# Side-chain replacements in a minibinder for a bacterial cupin

The starting design is a 90-residue helical minibinder that lays its second, third and fourth helices against a bacterial cupin-type protein. All structures and binding outcomes here are predictions from modeled interfaces, not measurements.

Target: MSNVMAPCKTHVDTTDYEPFNGFEAVLEGDPDAKVAWLRTESGGEGVLYTGMFTAEPSTFRYVFGGDESFHVLDGDLDIAVDGGDTVTLAPGDIASFPKGATSTWALRAPLRKFFVISG

Starting binder: MTLKEAAEELKAYVEKVIKEKAPDNLILHAIASVIKEPMINSPKLARFLHFQIGGHVDVIEEEESASEEVVEEIKKKLDELGKAVEEANQ

Predicted starting complex, target first:
């Protein structure tokens, strides 16, 4: 039996969103966050979670459970890593955060990003 | 056990630990807070959150911020949740 997963495809304009509530805390506003999964399973060992993510202006706590890289398509936000730097992001920016980082996200505009999480 | 039953059993235990032993443990609060309707209603989100909760448990264990007995019981309930998550994604 083959262990090779089939390829899959989506588009940045997907409408396949479902609610997302994976924040450690919401500090201000309502993220009304949504995720449109492309994959939730790795073809190899470990984990792979990838897809599109949206959220509304808000401030929330998030712990990176895996290494996350993402491309901001729309948004205006700060991600402040506890004990580290604050990263300011705008459309076109690509950022990466390591597993175990604890952070505060402050969204000033609606966010739309493509993300890849591995662990 | 269904996804809902397994998730609620884990949440109930964590809330009990918070109330009785560790009211200021932010990681335990985070675990309890994600077990809600979105997780219970979405097999893919549940798979992701099961993964995230596993990471939180690893941190608690490494930092010894909860007793070995608490960690072992959370792991047991997390394993049951994992089985229910995978069944829901079949």
């Amino acid at each position: 039996m083959s262990n090779v997963m089939a390829p899959c495809k989506t588009h940045v304009d997907t409408t396949d969103y479902e609610p997302f509530n994976g924040f450690e805390a919401v500090l201000e506003g309502d993220p009304d966050a949504k995720v449109a999964w492309l994959r939730t399973e790795s073809g190899g060992e470990g984990v792979l979670y990838t897809g599109m993510f949206t959220a509304e202006p808000s401030t929330f706590r998030y712990v990176f459970g895996g290494d996350e890289s993402f491309h901001v398509l729309d948004g205006d936000l700060d991600i402040a890593v506890d004990g580290g730097d604050t990263v300011t992001l705008a459309p076109g920016d690509i950022a990466s955060f390591p597993k175990g980082a604890t952070s505060t996200w402050a969204l000033r505009a609606p966010l739309r990003k493509f993300f890849v999480i591995s662990g | 056990m269904t996804l809902k039953e397994a998730a609620e059993e884990l949440k109930a235990y964590v809330e009990k630990v918070i109330k009785e032993k560790a009211p200021d443990n932010l990681i335990l609060h985070a675990i309890a807070s994600v077990i809600k309707e979105p997780m219970i209603n979405s097999p893919k989100l549940a798979r992701f959150l099961h993964f995230q909760i596993g990471g939180h448990v690893d941190v608690i264990e490494e930092e010894e911020s909860a007793s070995e007995e608490v960690v072992e019981e959370i792991k047991k309930k997390l394993d049951e949740l994992g089985k229910a998550v995978e069944e829901a994604n079949q």

From helix 4, the binder's Phe48 and Phe51 lie against a largely nonpolar patch that includes the target's Phe20, Trp37, Val47 and Tyr49. Helices 2 and 3 follow the target's stretch from Pro19 to Glu24. Each new design is built on, and compared with, the best so far, called the template. Replacements are always in the binder.

## Valine 34 to threonine, lysine 36 to arginine, leucine 49 to lysine

Is this design predicted to be a better, worse or equivalent binder? Far worse.

In the template, Val34 in helix 2 touches the target's Gly22 and hydrogen-bonds through its backbone to Asn21. Lys36, in a loop, and Leu49, in helix 4, only graze this region. The new design has no reliable placement on the target. Losing nonpolar surface may matter, but the replacements cannot be judged separately.

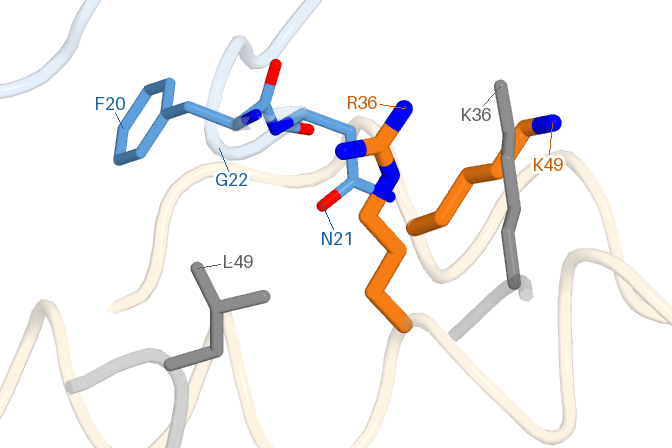
Leucine 49 to lysine and lysine 36 to arginine are overlaid on the template's pose near the target's Phe20, Asn21 and Gly22, with old side chains gray, new ones orange and target residues blue. The close-ups each come from a single predicted structure, whose polar contacts are dashed; some don't hold up in repeat predictions, and the text doesn't count them.

## Phenylalanine 48 to glutamine

Which way does predicted affinity move? Sharply downward.

The helix 4 ring nestles among the target's Phe20, Trp37, Tyr49 and Ile117. With glutamine, the model finds no convincing complex. A flexible, polar amide is probably a poor filling for this hydrophobic site.

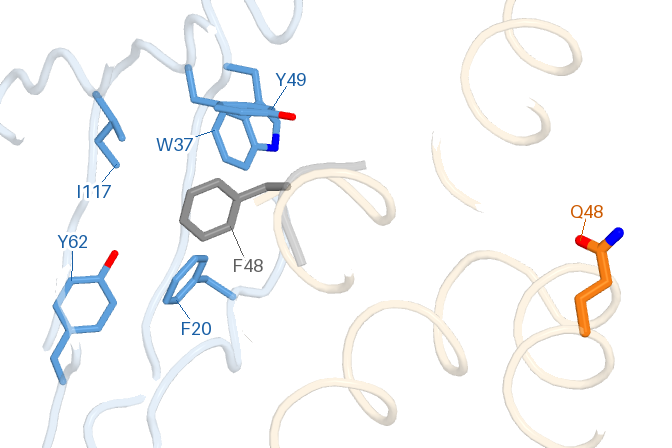
Phenylalanine 48 to glutamine, overlaid on the template's pose near the target's Phe20, Trp37, Tyr49 and Ile117.

## Lysine 36 to glutamate

Going by the prediction, would I regret ordering this? Probably; predicted binding gets much worse.

This loop lysine only brushes the target's Asn21, yet glutamate leaves the binding mode uncertain. So faint a contact does not explain the loss, though a negative charge may be unwelcome near the target's acidic residues.

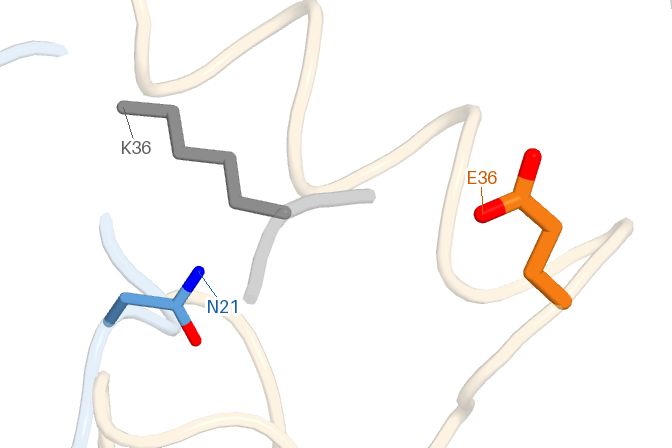
Lysine 36 to glutamate, overlaid on the template's pose beside the target's Asn21.

## Phenylalanine 48 to tryptophan

Is this design expected to bind less well than the template? Yes, much weaker binding is predicted.

Tryptophan keeps an aromatic ring for the site formed by the target's Phe20, Trp37, Tyr49 and Ile117, but no dependable complex emerges. Taken with glutamine, this suggests the site selects for shape as well as hydrophobicity.

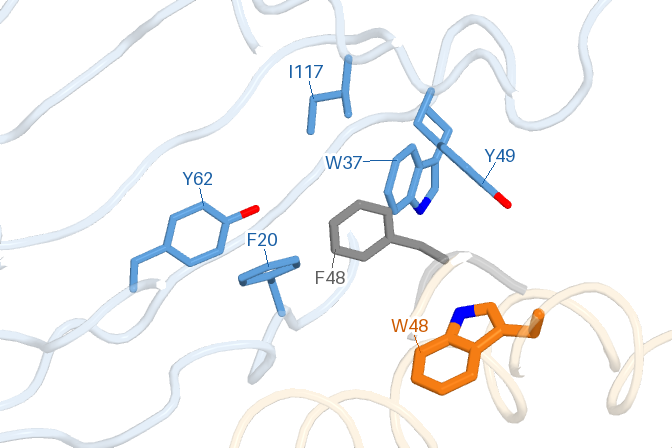
Phenylalanine 48 to tryptophan, overlaid on the template's pose near the target's Phe20, Trp37, Tyr49 and Ile117.

## Leucine 45 to lysine

Is this expected to help or hurt the interaction? Hurt, badly.

Leu45 in helix 4 rests against the target's Phe20. Lysine instead lies along Glu18 and hydrogen-bonds to the Pro19 backbone, while the binder's Ser42 loses its bond to Glu18. A long, charged side chain seems to fit this spot poorly.

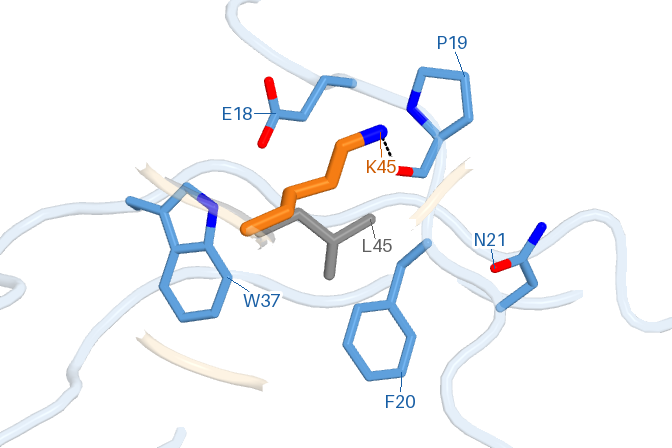
Leucine 45 to lysine, near the target's Glu18, Pro19 and Phe20.

## Proline 38 to leucine, methionine 39 to asparagine, lysine 44 to leucine

Does this set model as a better, worse or equivalent binder? A far worse one.

In helix 3, Pro38 meets the target's Pro19 and Asn21, and Met39 skims Asn21. Lys44 in helix 4 lies against Trp37 and Thr40. The new design cannot be placed with confidence. Removing a rigid proline could reshape the helix, but any of these replacements may be responsible.

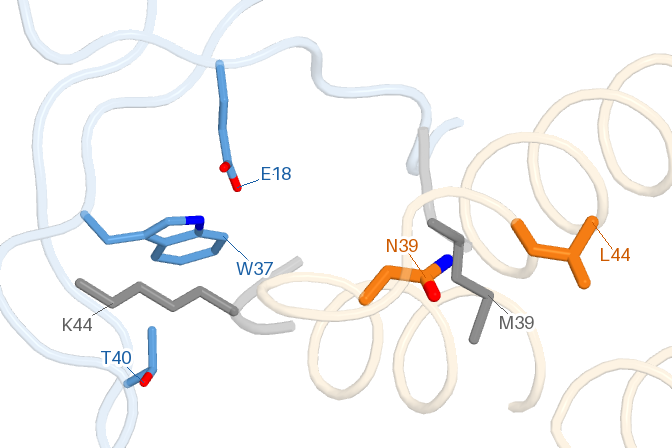
Lysine 44 to leucine and methionine 39 to asparagine, overlaid on the template's pose near the target's Glu18, Trp37 and Thr40.

## Arginine 47 to isoleucine

In which direction does computed affinity go? Downward.

From helix 4, arginine touches the target's Thr40 and Tyr49 and hydrogen-bonds with both. Isoleucine keeps only a nonpolar contact with Tyr49, presumably because it lacks arginine's reach and polar tip.

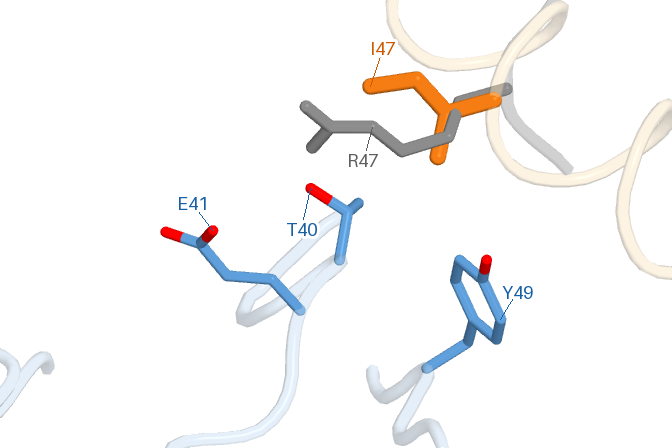
Arginine 47 to isoleucine, near the target's Thr40, Glu41 and Tyr49.

## Lysine 44 to histidine

Is this an order I'd regret? Probably; predicted binding gets worse.

Lysine spans the target's Trp37 and Thr40, whereas histidine reaches only Trp37. The binder's Arg47 also stops resting against Thr40. The shorter ring appears to leave this edge less well covered.

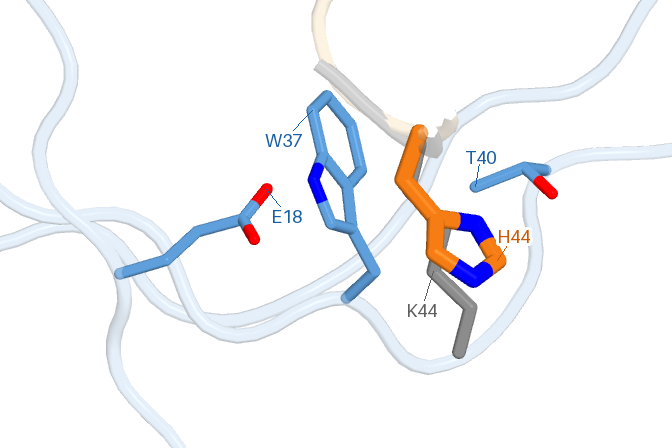
Lysine 44 to histidine, near the target's Trp37 and Thr40.

## Isoleucine 27 to tyrosine

Should one expect this design to bind less well? No; better binding is expected, and it becomes the template.

Ile27 in helix 2 makes no lasting contact. Tyrosine reaches the target's Val63, Gly100 and Thr102 and hydrogen-bonds to the Gly100 backbone. A long ring with a hydroxyl plausibly extends the interface, although some hydrogen bonds elsewhere are lost.

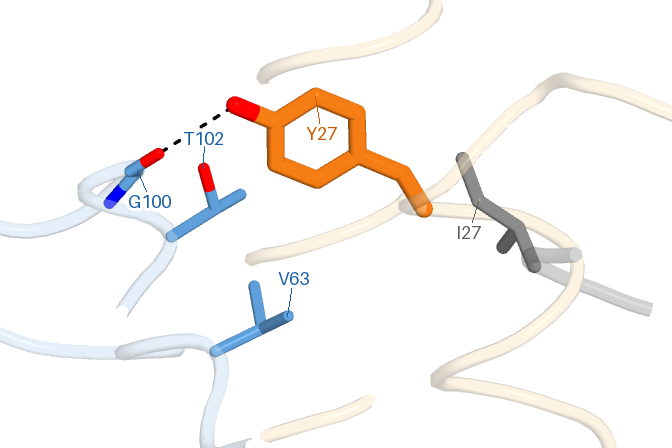
Isoleucine 27 to tyrosine, near the target's Val63, Gly100 and Thr102.

## Phenylalanine 51 to valine

In the model, does this help or hurt? It hurts greatly.

In the current template, this helix 4 ring covers the target's Val47, Tyr49, Gly65, Gly66, Ile117 and Gly119. Valine retains only Val47 and Tyr49. Glycines expose backbone that a flat ring can lie on, and valine is probably too small to reach it.

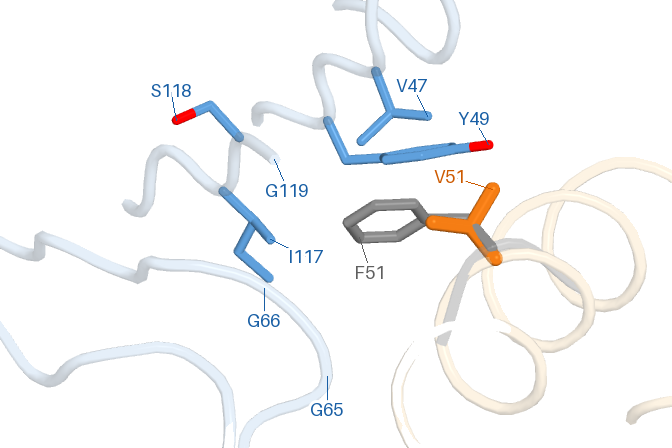
Phenylalanine 51 to valine, near the target's Val47, Tyr49, Gly65, Gly66, Ile117 and Gly119.

## Leucine 26 to phenylalanine, lysine 44 to phenylalanine, phenylalanine 51 to glutamine

Is the predicted binder better, worse or equivalent? Far worse.

Position 26 in helix 2 shifts from the target's Thr102 to Glu24, and the neighboring Tyr27 loses its packing. Phe44 keeps lysine's partners. Gln51 gives up the same contacts as valine, making it a likely but unproven contributor.

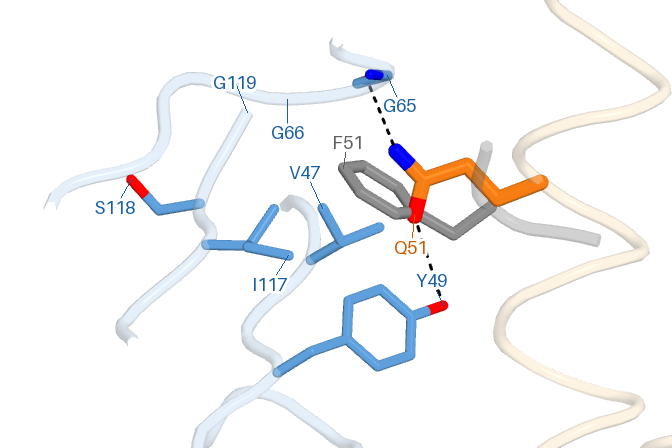
Phenylalanine 51 to glutamine, near the target's Val47, Tyr49, Gly65, Gly66 and Ile117.

## Leucine 45 to asparagine

Where does modeled affinity head? Upward, making this the template.

Asparagine trades leucine's contact with the target's Phe20 for hydrogen bonds to Glu18, Trp37 and the Pro19 backbone. The binder's Pro38 now touches Phe20. Unlike lysine, a short neutral amide can both donate and accept, which seems to match these partners.

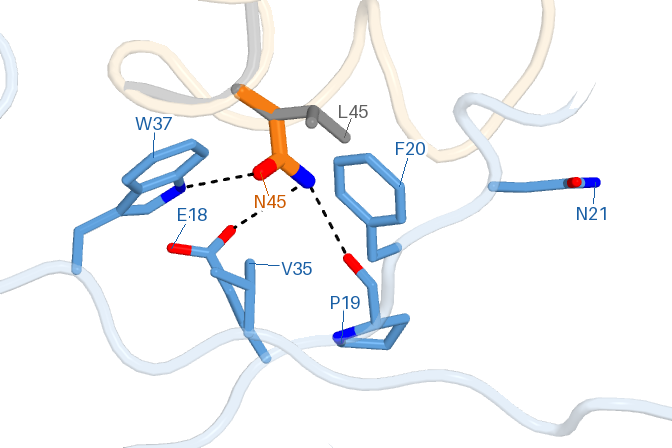
Leucine 45 to asparagine, near the target's Glu18, Pro19, Phe20 and Trp37.

## Asparagine 45 to aspartate

Would the prediction make me regret ordering this? Probably; computed binding is much worse.

Aspartate has nearly the same shape but loses asparagine's hydrogen bonds and puts a negative charge beside the target's Glu18. Repulsion and the missing donor are likely causes, and a new salt bridge from the binder's Lys44 to Glu18 does not make up the loss.

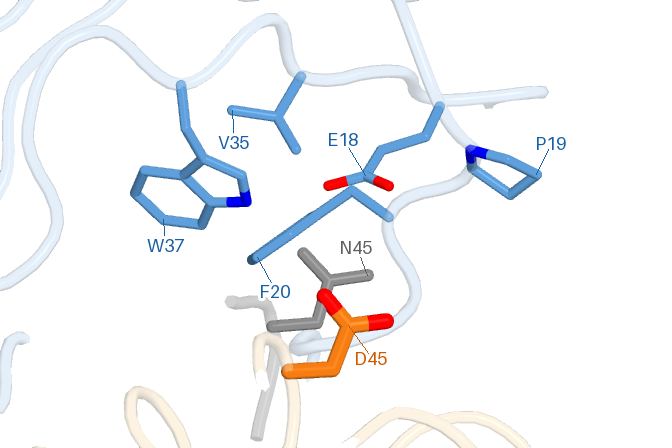
Asparagine 45 to aspartate, near the target's Glu18, Pro19 and Trp37.

## Tyrosine 27 to isoleucine

Is weaker binding predicted here? No, comparable binding is expected, and the template keeps tyrosine.

This reversal removes the contacts with the target's Val63, Gly100 and Thr102. New hydrogen bonds elsewhere, such as the binder's His56 to the target's Glu24, may compensate. Tyrosine's benefit seems to depend on context, mattering less once Asn45 is present.

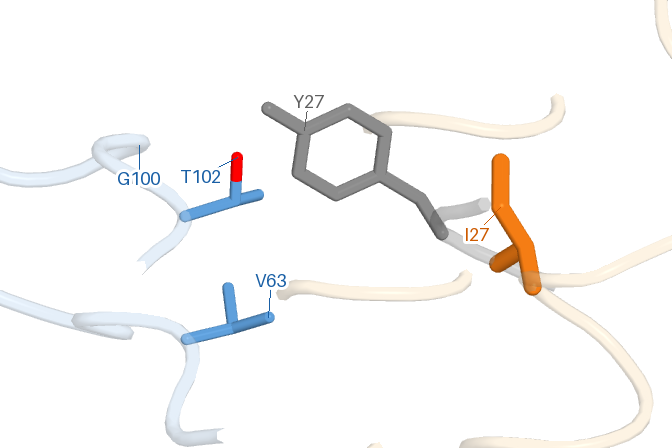
Tyrosine 27 to isoleucine, near the target's Val63, Gly100 and Thr102.

## Methionine 39 to isoleucine

Is the interaction predicted to be helped or hurt? Hurt.

Met39 in helix 3 now lies along the target's Phe20, Asn21 and Gly22. Isoleucine keeps no stable contact, and the adjacent Pro38 loses its hold on Pro19 and Phe20. Methionine's length and flexibility probably let it follow this loop.

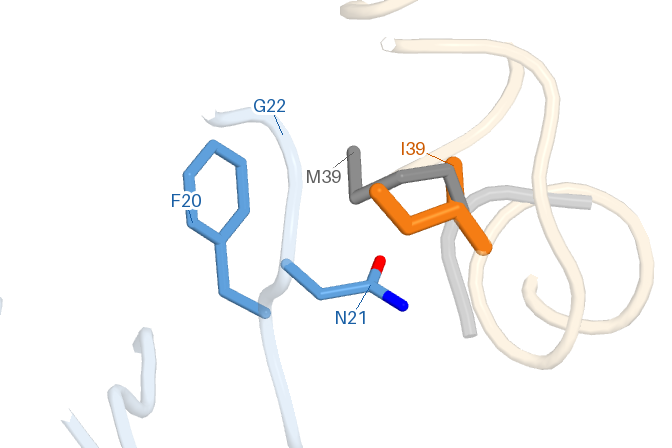
Methionine 39 to isoleucine, near the target's Phe20, Asn21 and Gly22.

## Asparagine 45 to glutamate

By computation, is this binder better, worse or equivalent? Worse.

Glutamate abandons asparagine's partners, touching the target's Phe20 and hydrogen-bonding to the backbone of Asn21 and Gly22. The binder's Pro38 and Met39 lose Phe20. Extra length may let the charge avoid Glu18, which would explain a milder loss than with aspartate.

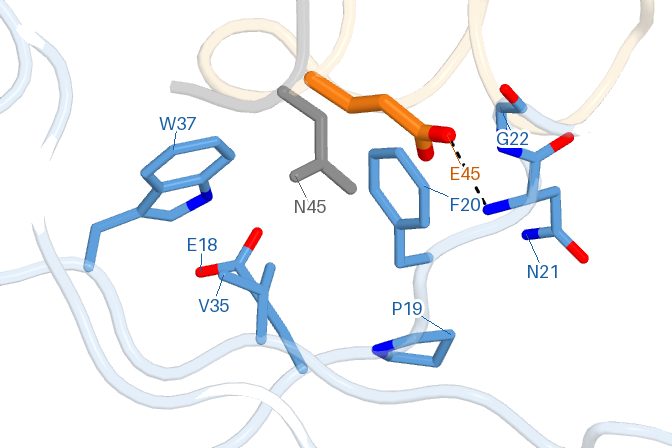
Asparagine 45 to glutamate, near the target's Glu18, Phe20, Asn21 and Gly22.

## Tyrosine 27 to leucine, methionine 39 to glutamine, asparagine 45 to arginine

Which way is affinity expected to shift? Steeply downward.

Leu27 only skims the target's Val63 and Thr102. Gln39 touches and hydrogen-bonds to Asn21 but leaves Phe20 and Gly22. Arg45 keeps just the bond to the Pro19 backbone, echoing lysine. Each gives something up, so the blame cannot be divided.

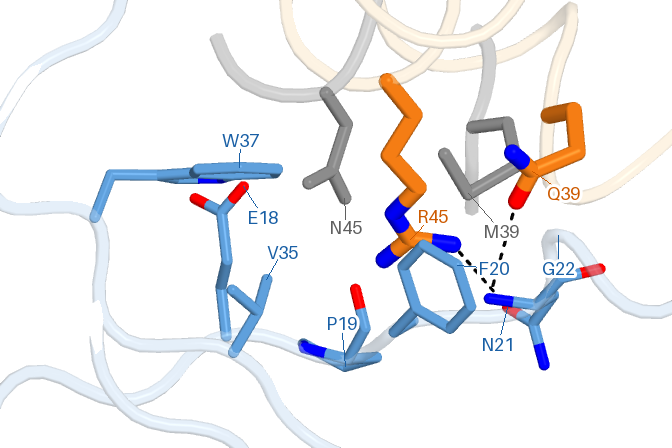
Asparagine 45 to arginine and methionine 39 to glutamine, near the target's Glu18, Pro19, Phe20 and Asn21.

## Leucine 26 to isoleucine, lysine 36 to asparagine, glutamate 64 to lysine

Would I regret this order? No, it improves predicted binding and becomes the template.

Ile26 keeps leucine's contact with the target's Thr102 and adds Glu24 and Val63. Asn36 stays against Asn21, hydrogen-bonding to its backbone where lysine bonded to that of Phe23. Loop position 64 has no persistent contact before or after. The binder's Ser33 gains hydrogen bonds to the backbone of the target's Phe23 and Glu24. Helix 2 may sit more snugly, but the credit belongs to the set.

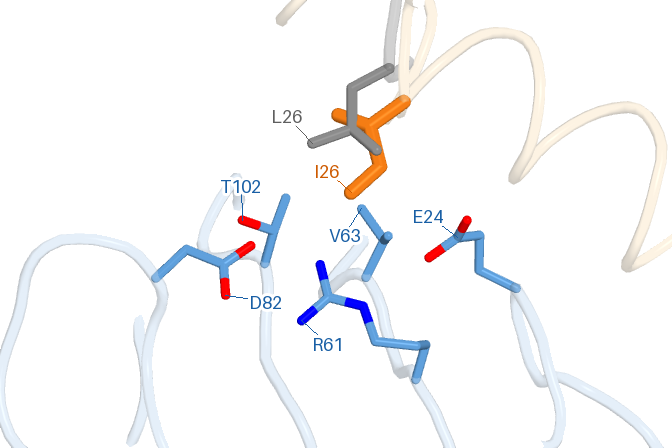
Leucine 26 to isoleucine, near the target's Glu24, Val63 and Thr102.

## Serine 42 to tryptophan

Would one expect this to bind less well than the template? Yes, far weaker binding is predicted.

This loop serine hydrogen-bonds to the target's Glu18. With tryptophan, no trustworthy binding mode appears. The bulky ring probably crowds a position suited to a small hydroxyl.

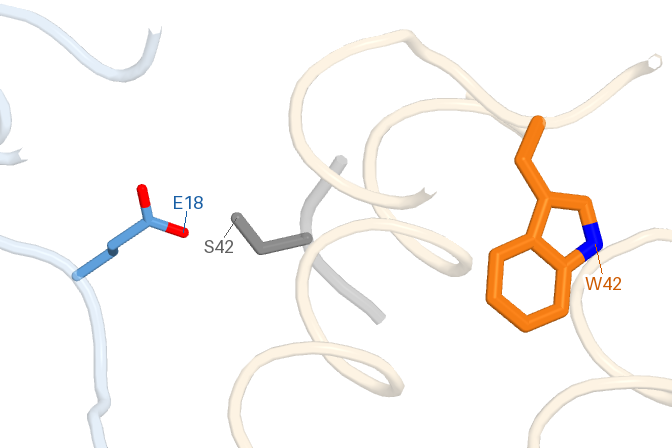
Serine 42 to tryptophan, overlaid on the template's pose beside the target's Glu18.

## The final design and what the target wants

The best design carries Ile26, Tyr27, Asn36, Asn45 and Lys64. It is predicted to bind far better than the start, with a confidently modeled interface.

Final binder: MTLKEAAEELKAYVEKVIKEKAPDNIYLHAIASVINEPMINSPKNARFLHFQIGGHVDVIEEEKSASEEVVEEIKKKLDELGKAVEEANQ

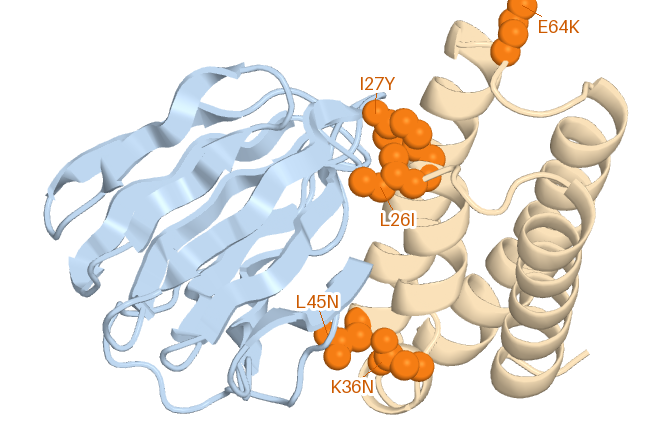
The final complex, with the target pale blue, the binder pale orange and side chains that differ from the start as orange spheres.

The predictions favor a core of phenylalanines at binder positions 48 and 51, one among the target's Phe20, Trp37, Tyr49 and Ile117, the other across the glycine-rich surface beside it. Near the target's Glu18, they favor small, neutral hydrogen-bonding side chains: serine at 42 and asparagine at 45.

Long, flexible side chains suit the edges, with Met39 along the target's Phe20 and Asn21, and Lys44 and Arg47 by its Thr40. On helix 2, Ile26 and Tyr27 cover the target's Val63 and Thr102, though tyrosine's advantage depends on context and isoleucine is tested only in combination.

The predictions argue against swapping out either core ring, shortening the edge residues, adding bulk at 42, or placing glutamate at 36 or a charge of either sign at 45.